# Design review: a minibinder for a Vibrio beta-helix domain protein

The target is a conserved Vibrio protein containing a double-stranded beta-helix domain.

Target sequence: MKKMITPCITSLIISSGVYAASSKDLVKSTQSWNGTELPSINLQHPQVTIKEITIAPGERLPVHLHPVINAGILLEGKLRVYSEDRQKVLQLEAGTEHNNLIEMVNQYHYGVNNGSQPAKIVVFYISEKDGTVTKLKH

Starting binder: MTPSEEATSEANMILVDFYEWLNESDGDAEAVAEELRETIEAVRAIVDRNPDHEQLRELLERLEAALESDSIREDARDVASDWLADYAI

A model of the two together, with the target as the first chain:
Amino acid sequence: MKKMITPCITSLIISSGVYAASSKDLVKSTQSWNGTELPSINLQHPQVTIKEITIAPGERLPVHLHPVINAGILLEGKLRVYSEDRQKVLQLEAGTEHNNLIEMVNQYHYGVNNGSQPAKIVVFYISEKDGTVTKLKH
Amino acid sequence: MTPSEEATSEANMILVDFYEWLNESDGDAEAVAEELRETIEAVRAIVDRNPDHEQLRELLERLEAALESDSIREDARDVASDWLADYAI
């Protein structure tokens, strides 16, 4: 009578986090999100601004334009961006592939937080030193 | 949102409506003064609830100064525009 005791192999799941450097383009374009070509830049004394903006649920932002190239990443919530005439629309959602934009330059637009939670967005502007980055529509 | 951010958002919503009214209406200086007084009262209520919010207090002071301006529509518009531009995306 042959009694073989097979050793019980307890599967130990060893989580080894081996992380290598990686990169991914979230967006790469010569155009704003509405398909308009980005303008040429000629800056004598360049200035970079990184702005964090928190927008309450249902808050609608004023109609405005940016005379400078700008881009943004939505960190929290939802934002919907409209061209002034509402013919072009972009829905941003944090935590998705739709969390970023290359904004319109010299074209009127506005945003709204169409979610139920605060929206938080980081925006990058490149301008002249002390230059205007936002102009509201009269 | 922090209490400061909530107060700012509340002021933003008041000023967006006022700014758009200034741009769309064709009323005279008295009509503008009436709308501006209503806007001042709404912003003052926010300031009174947020006594440590320096930027809101400065906003209120600028709105009050615009009420006394010889160019009331333009000066009121500039006050609202300067405030709102920081939040426009």

None of these binders was made or tested, and all structures and binding effects are computed predictions.

## Step 1

Three substitutions were made in the binder: tyrosine 19 to lysine and glutamate 20 to aspartate in helix 1, and alanine 88 to tryptophan in the C-terminal tail. The old residues touched the target's Leu136 and Lys137, Arg60, and His64, respectively. The predicted outcome for binding was a large decline.

Asp20 kept the salt bridge to target Arg60, but Lys19 left target Leu136, and Trp88 lay against target Ile53, Leu61 and Pro62. Lost aromatic packing or a crowded tail may have been responsible.

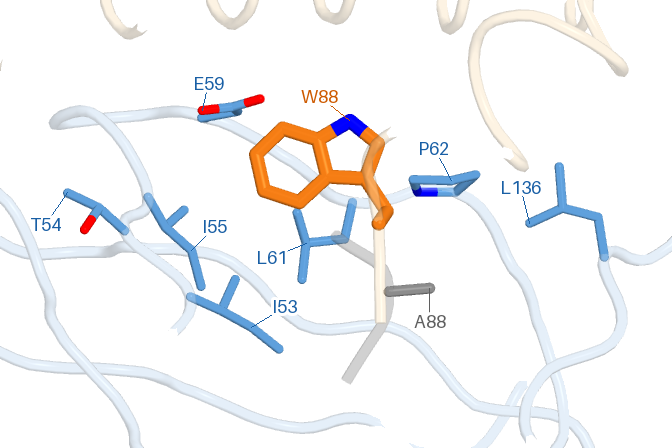
Alanine 88 to tryptophan near target Ile53, Leu61 and Pro62, with the old side chain gray, the new one orange and target residues blue. These views use one predicted model apiece and draw its polar contacts as dashes; the discussion ignores those that don't recur across predictions.

## Step 2

The substitutions were valine 16 to leucine, glutamate 74 to aspartate and isoleucine 89 to valine. Val16 grazed target Arg60 and Pro62, and Glu74 had no lasting contact. Terminal Ile89 rested on target Leu61 and Leu79, its backbone hydrogen-bonded to target His64 and His109. This mutant was expected to bind more avidly than the starting design, and all three substitutions were carried forward.

Leu16 packed against target Arg60 and Pro62, while Val89 settled on target Ile53 and Leu61 and kept the His64 bond. Leucine's longer reach and valine's compactness plausibly improved the hydrophobic fit, though neither was tried alone.

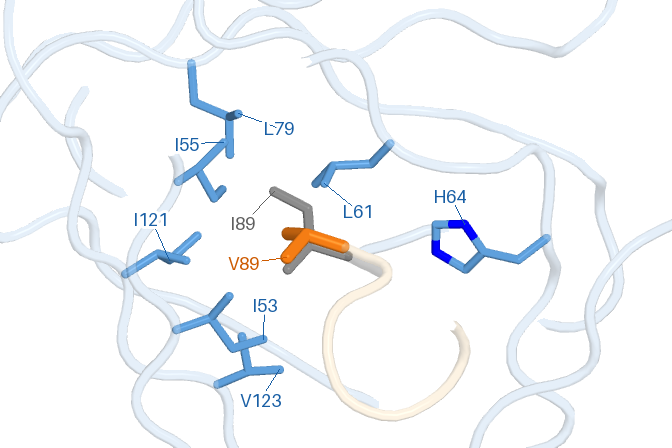
Isoleucine 89 to valine among target Ile53, Leu61, His64 and Leu79.

## Step 3

This step changed tyrosine 19 to alanine, arginine 77 to lysine and tyrosine 87 to phenylalanine. Tyr19 lay on target Leu136 and bonded to the Lys137 backbone. In helix 4, Arg77 leaned on target His138 and Tyr87 brushed target Ile53 and Leu61. The takeaway was that predicted binding deteriorated sharply.

Lys77 still met target His138 and Phe87 packed on target Ile53, but Ala19 made no lasting contact. Removing that ring was the likeliest cost.

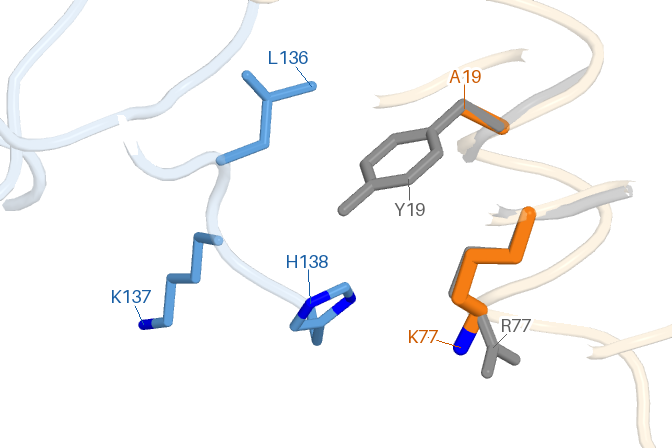
Tyrosine 19 to alanine and arginine 77 to lysine beside target Leu136, Lys137 and His138.

## Step 4

The binder received methionine 1 to phenylalanine, leucine 16 to methionine, tyrosine 19 to tryptophan and leucine 84 to tyrosine. Met1 covered target Thr54, Ala56 and Pro118, Leu16 met target Arg60 and Pro62, and Tyr19 and Leu84 shared target Leu136. The computed outcome was a steep decline in binding.

No reliable complex emerged. Three larger rings may have overfilled the interface, but there were no contacts to check.

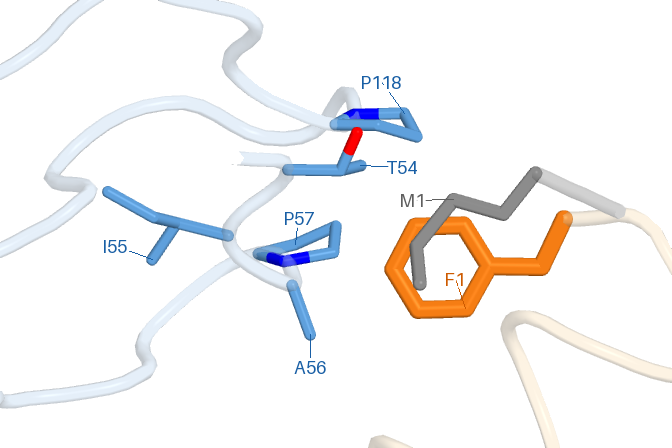
Methionine 1 to phenylalanine near target Thr54, Ala56 and Pro118.

## Step 5

Next came methionine 13 to histidine, asparagine 23 to glutamine and valine 89 to tyrosine. Met13 skimmed target Glu59, Asn23 touched target His138, and Val89 sat on target Ile53 and Leu61. The mutant was predicted to bind less avidly than the best design so far.

His13 lacked a stable contact, and Gln23 added a bond to the target's Lys137 backbone. Tyr89 reached target Ile55, Leu79, Val81 and Gly111 but left Ile53 and His64. The ring may have shifted the tail unfavorably despite touching more.

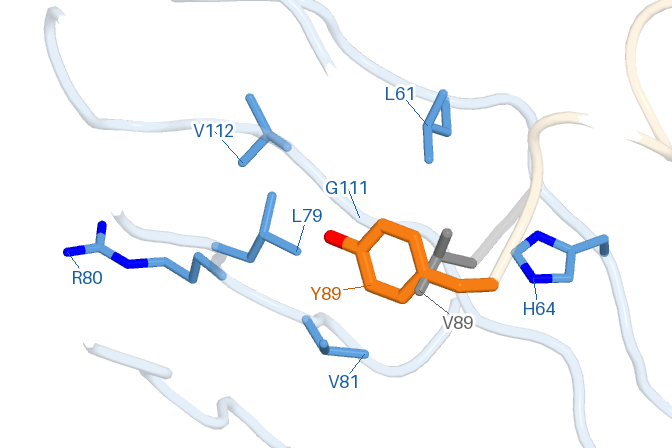
Valine 89 to tyrosine among target Leu61, Leu79, Val81 and Gly111.

## Step 6

The substitutions were methionine 1 to phenylalanine, glutamate 5 to histidine, arginine 77 to phenylalanine and alanine 88 to histidine. Met1 and Glu5 met the target around Thr54, to which Glu5 hydrogen-bonded. Arg77 touched target His138, and Ala88 target Pro62 and His64. Predicted binding deteriorated greatly.

Both phenylalanines kept the old contacts. His5 lost the hydrogen bond, His88 moved to target Leu61, and binder Asp86 lost its backbone bond to target Lys51. As with tryptophan, a ring at 88 may have displaced the tail.

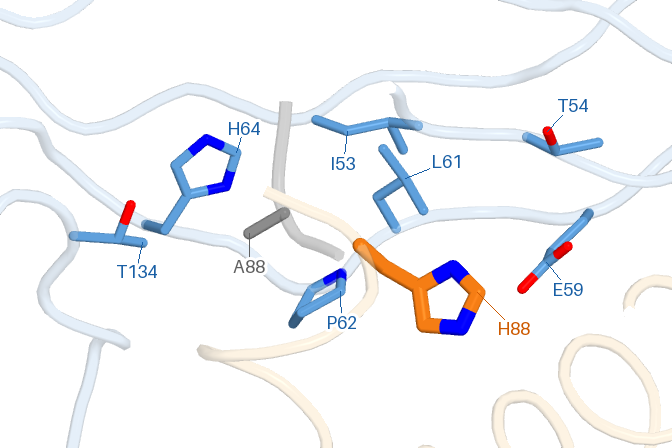
Alanine 88 to histidine near target Leu61, Pro62 and His64.

## Step 7

Helix 1 received serine 9 to histidine, asparagine 12 to histidine and tyrosine 19 to asparagine. Ser9 and Asn12 both hydrogen-bonded to target Glu59, and Tyr19 engaged target Leu136 and Lys137. The modelled outcome for binding was a large decline.

Both histidines still bonded to target Glu59, but Asn19 only grazed target Leu136 and His138, and binder Leu16 slipped off target Arg60. Lost nonpolar packing seemed the more likely cause.

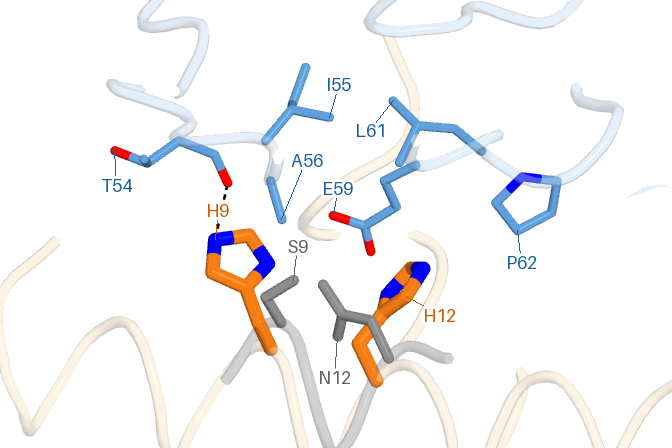
Serine 9 and asparagine 12 to histidine around target Glu59.

## Step 8

This step made methionine 1 to proline, tyrosine 19 to phenylalanine, arginine 77 to tyrosine and alanine 85 to methionine. The original residues lay on the target's Thr54, Ala56 and Pro118 patch, Leu136 and Lys137, His138, and Thr134, respectively. The mutant was expected to bind far less avidly than the best design so far.

Pro1 retained only target Pro118. Phe19 stayed on target Leu136 without the Lys137 bond, while binder Leu84 left Leu136. Tyr77 and Met85 kept their partners. Several small losses may have added up, so the missing tyrosine hydroxyl could not be singled out.

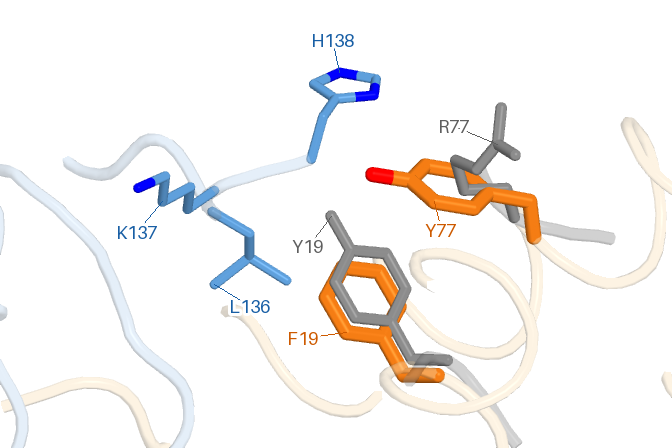
Tyrosine 19 to phenylalanine and arginine 77 to tyrosine beside target Leu136, Lys137 and His138.

## Step 9

The substitutions were glutamate 5 to histidine, serine 9 to tyrosine, asparagine 12 to tyrosine and tyrosine 19 to leucine. Glu5 hydrogen-bonded to target Thr54, Ser9 and Asn12 to target Glu59, and Tyr19 to the target's Lys137 backbone. Computed binding deteriorated severely.

The binder had no dependable placement. Two tyrosines may have been too bulky for the space around target Glu59.

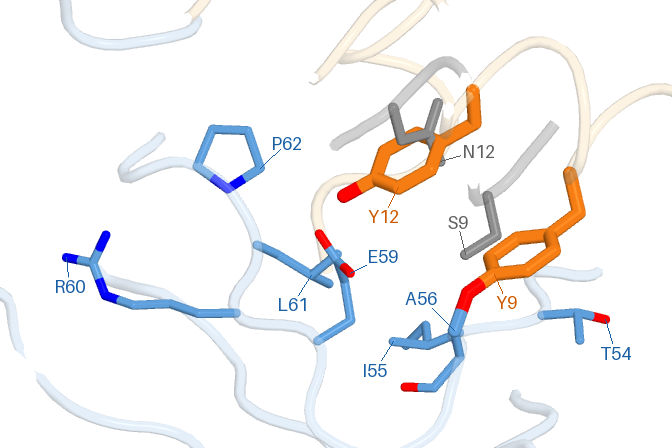
Asparagine 12 and serine 9 to tyrosine near target Ala56, Glu59 and Leu61.

## Step 10

The binder took glutamate 5 to proline, serine 9 to proline, leucine 16 to glutamate and aspartate 86 to arginine. Glu5 and Ser9 bonded to target Thr54 and Glu59, Leu16 lay on target Arg60 and Pro62, and Asp86 formed a salt bridge with target Lys51. The predicted outcome was a major decline in binding.

No credible complex formed. The prolines could have distorted helix 1, Glu16 put charge at a packing position, and Arg86 would be expected to repel target Lys51.

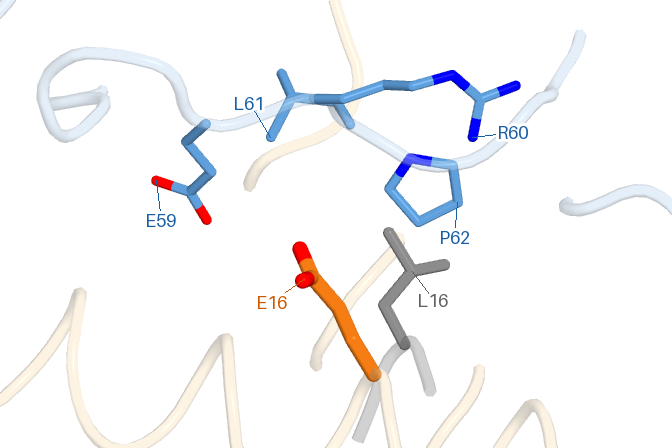
Leucine 16 to glutamate beside target Arg60, Leu61 and Pro62.

## Step 11

This step changed asparagine 12 to phenylalanine, leucine 16 to phenylalanine and aspartate 86 to glutamate. Asn12 bonded to target Glu59, Leu16 touched target Arg60 and Pro62, and Asp86 paired with target Lys51. The mutant was predicted to bind less avidly than the best design so far.

Both rings packed on target Leu61 and Pro62, but the hydrogen bonds from binder positions 9 and 12 to target Glu59 vanished. Glu86 kept the salt bridge without the backbone bond. Extra packing apparently did not repay the polar losses.

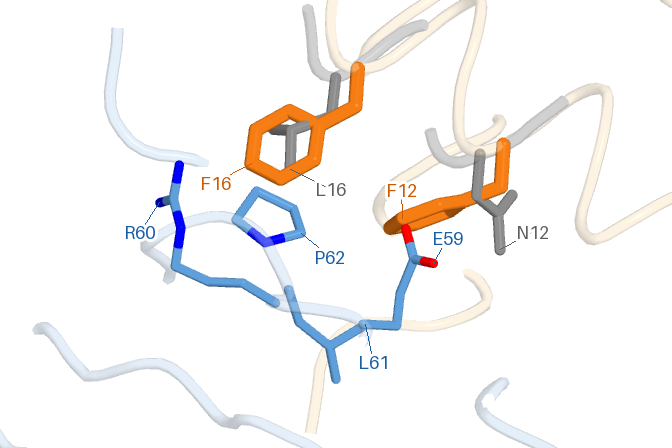
Leucine 16 and asparagine 12 to phenylalanine along target Glu59, Arg60, Leu61 and Pro62.

## Step 12

The substitutions were methionine 13 to glutamine, isoleucine 14 to valine, aspartate 17 to proline and serine 81 to glutamate. Met13 brushed target Glu59, Ile14 and Asp17 had no lasting contacts, and Ser81, in helix 4, grazed target Leu136. Predicted binding improved, and all four were carried forward.

Glu81 packed on target Leu136 and hydrogen-bonded to target His138, while the other three gained no contacts. Binder Ala85 came onto target Leu136, binder Leu84 shifted to target Pro62, and Tyr19 lost its bond to target Lys137. Glutamate's length and polar tip offered the clearest explanation, though it was not isolated.

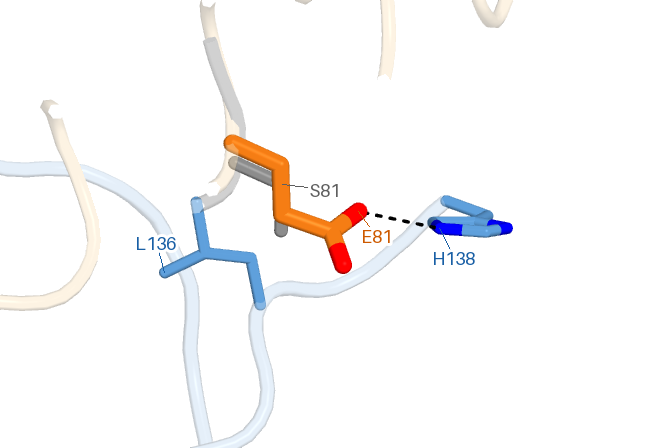
Serine 81 to glutamate beside target Leu136 and His138.

## Step 13

Next came methionine 1 to tyrosine, glutamate 20 to aspartate, alanine 88 to glutamate and valine 89 to glutamate. Met1 covered the target's Pro118 patch, Glu20 paired with target Arg60, Ala88 touched target His64, and Val89 nestled among target Ile53, Leu61 and Ile121. The computed outcome for binding was a large decline.

The complex could not be placed with confidence. Burying acidic side chains in the tail's hydrophobic site was a plausible cause.

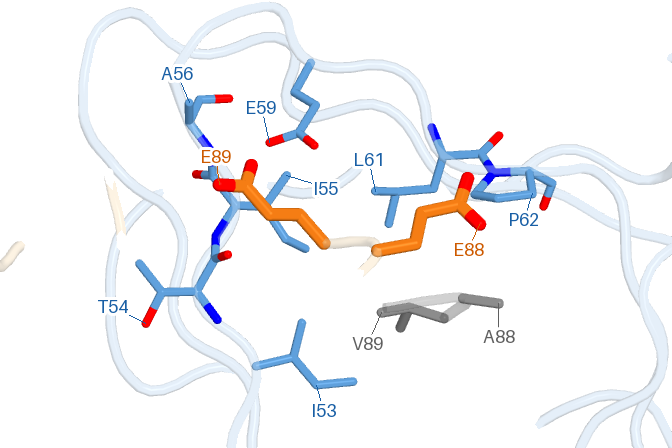
Valine 89 and alanine 88 to glutamate, laid onto the earlier design's pose near target Ile53, Ile55 and Leu61.

## Step 14

The binder received methionine 1 to leucine, asparagine 12 to serine, glutamine 13 to alanine and asparagine 23 to aspartate. Met1 lay on target Thr54, Ala56 and Pro118, Asn12 bonded to target Glu59, Gln13 skimmed it, and Asn23 touched target His138. The mutant was expected to bind far less avidly than the best design so far.

Asp23 kept its contact, but Leu1 lost target Thr54, and neither Ser12 nor the unchanged Ser9 bonded to target Glu59. Shorter side chains probably loosened helix 1's hold.

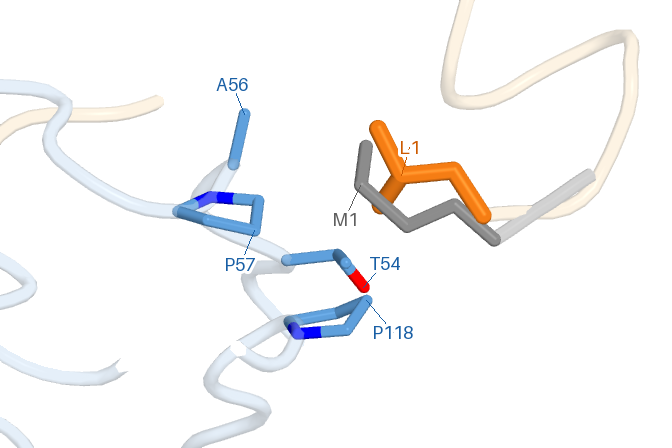
Methionine 1 to leucine near target Thr54, Ala56 and Pro118.

## Step 15

Glutamate 5, tyrosine 87 and valine 89 were each changed to proline. Glu5 bonded to target Thr54, Tyr87 brushed target Ile53 and Leu61, and Val89 packed on those two and Ile121. Modelled binding deteriorated sharply.

Pro87 made the same light contacts, and Pro89 added target Ile55 and His66. Pro5, however, lost the hydrogen bond, and binder Met1 left its patch entirely, suggesting a disturbed start to helix 1.

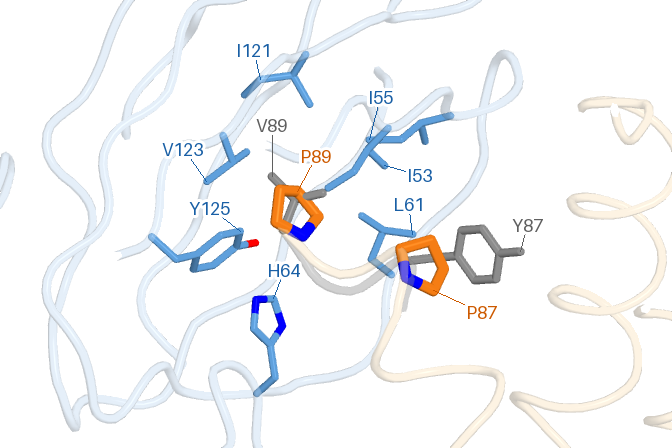
Valine 89 and tyrosine 87 to proline near target Ile53, Leu61, His64 and Ile121.

## Step 16

The substitutions were serine 9 to aspartate, leucine 16 to isoleucine, tyrosine 19 to glutamate and asparagine 23 to glutamine. The old residues met the target's Glu59, Arg60 through Pro62, Leu136, and His138, respectively. The predicted outcome was a steep decline in binding.

Gln23 again bonded to the target's Lys137 backbone. But Asp9 faced the like charge of target Glu59, Ile16 and Glu19 made only glancing contact, and binder Glu20 lost its salt bridge to target Arg60. Repulsion and poorer packing probably both contributed.

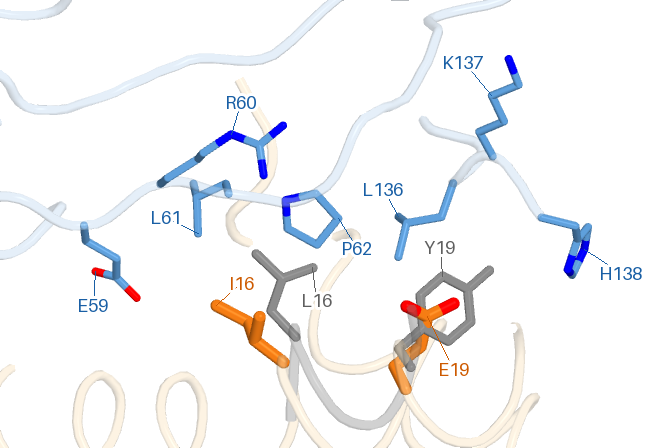
Leucine 16 to isoleucine and tyrosine 19 to glutamate near target Arg60, Pro62, Leu136 and Lys137.

## Step 17

This step made glutamate 5 to leucine, serine 9 to histidine, alanine 31 to glycine and histidine 53 to glutamine. Glu5 and Ser9 bonded to target Thr54 and Glu59, while binder Ala31 and His53 had no lasting target contact. The mutant was predicted to bind far less avidly than the best design so far.

His9 kept its bond. Leu5 spread over target Thr54, Ile55, Ala56 and Pro118 without a hydrogen bond, and binder Met1 lost its contacts there. Leucine apparently displaced methionine, and Gly31 may also have weakened helix 2.

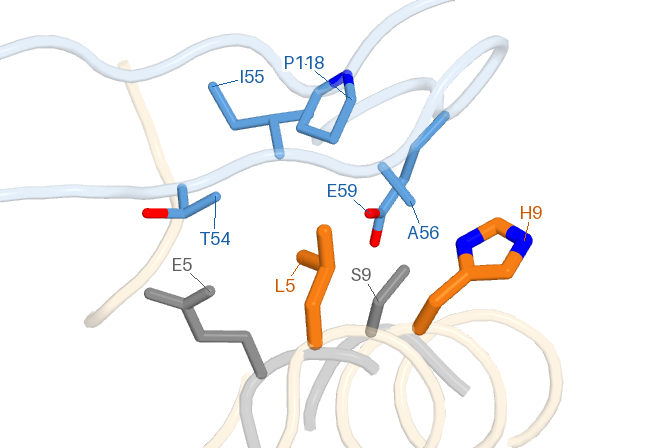
Glutamate 5 to leucine and serine 9 to histidine near target Thr54, Ala56, Glu59 and Pro118.

## Step 18

The binder took glutamate 5 to glutamine, glutamate 38 to glutamine and serine 71 to aspartate. Only Glu5 had a steady contact, packing against and bonding to target Thr54. Predicted binding held about steady, and the substitutions were not kept.

Gln5 preserved both interactions, suggesting that hydrogen bonding mattered more than charge here. Binder Tyr19 regained its bond to target Lys137 without evident benefit.

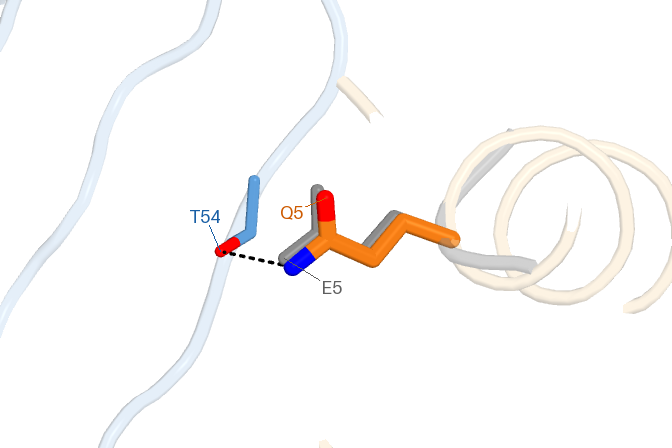
Glutamate 5 to glutamine beside target Thr54.

## Step 19

The substitutions were glutamate 5 to arginine, glutamate 20 to aspartate, alanine 85 to phenylalanine and valine 89 to aspartate. The old residues engaged the target's Thr54, Arg60, Leu136, and the Ile53, Leu61 and Ile121 cluster, respectively. The computed outcome for binding was a large decline.

No trustworthy complex emerged. As in step 13, an acid at 89 was a likely culprit, and Phe85 may have added crowding.

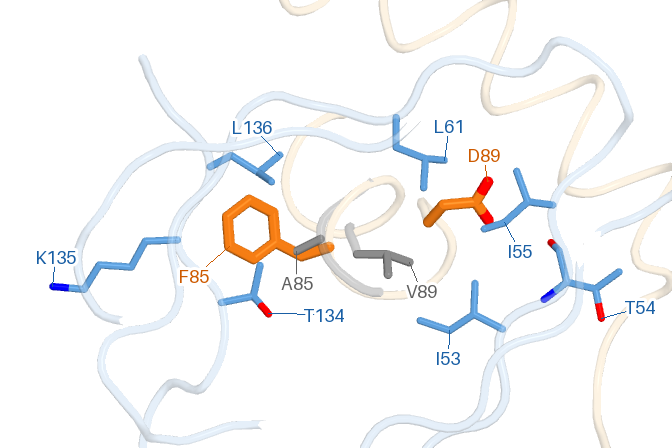
Valine 89 to aspartate and alanine 85 to phenylalanine, laid onto the earlier design's pose near target Ile53, Leu61 and Leu136.

## The final design and what the target wants

The best design came from step 12 and included the substitutions of step 2. It had a confidently modelled interface and was predicted to bind far better than the starting design.

Final binder: MTPSEEATSEANQVLLPFYEWLNESDGDAEAVAEELRETIEAVRAIVDRNPDHEQLRELLERLEAALESDSIRDDARDVAEDWLADYAV

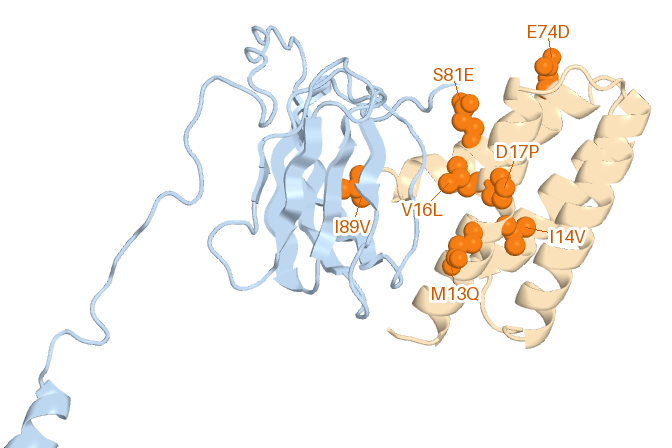
The final complex, with the target pale blue, the binder pale orange and side chains that differ from the start as orange spheres.

Along helix 1, the predictions favor methionine at 1 over target Thr54, Ala56 and Pro118, and glutamate or glutamine at 5 to bond with target Thr54. They favor small neutral hydrogen-bond donors at 9 and 12 for target Glu59, leucine at 16 against target Arg60 through Pro62, and glutamate at 20 to pair with target Arg60. Tyrosine is preferred at 19, on target Leu136: every variant replacing it fared much worse, although each carried other substitutions.

In helix 4 and the tail, the predictions favor glutamate at 81 reaching target Leu136 and His138, with binder Asn23 and Arg77 also against His138. Leucine at 84 covers target Pro62, and an acid at 86 pairs with target Lys51. Alanines suit 85 and 88, and a compact hydrophobic residue at 89 fits among target Ile53, Leu61 and Ile121 while its backbone bonds to target His64.

The predictions disfavor acids at 9, 16 and 89, rings at 88 and 89, prolines at 5 and 9, and added bulk that costs the bonds to target Thr54 or Glu59. Because substitutions always came in groups, these preferences remain inferences.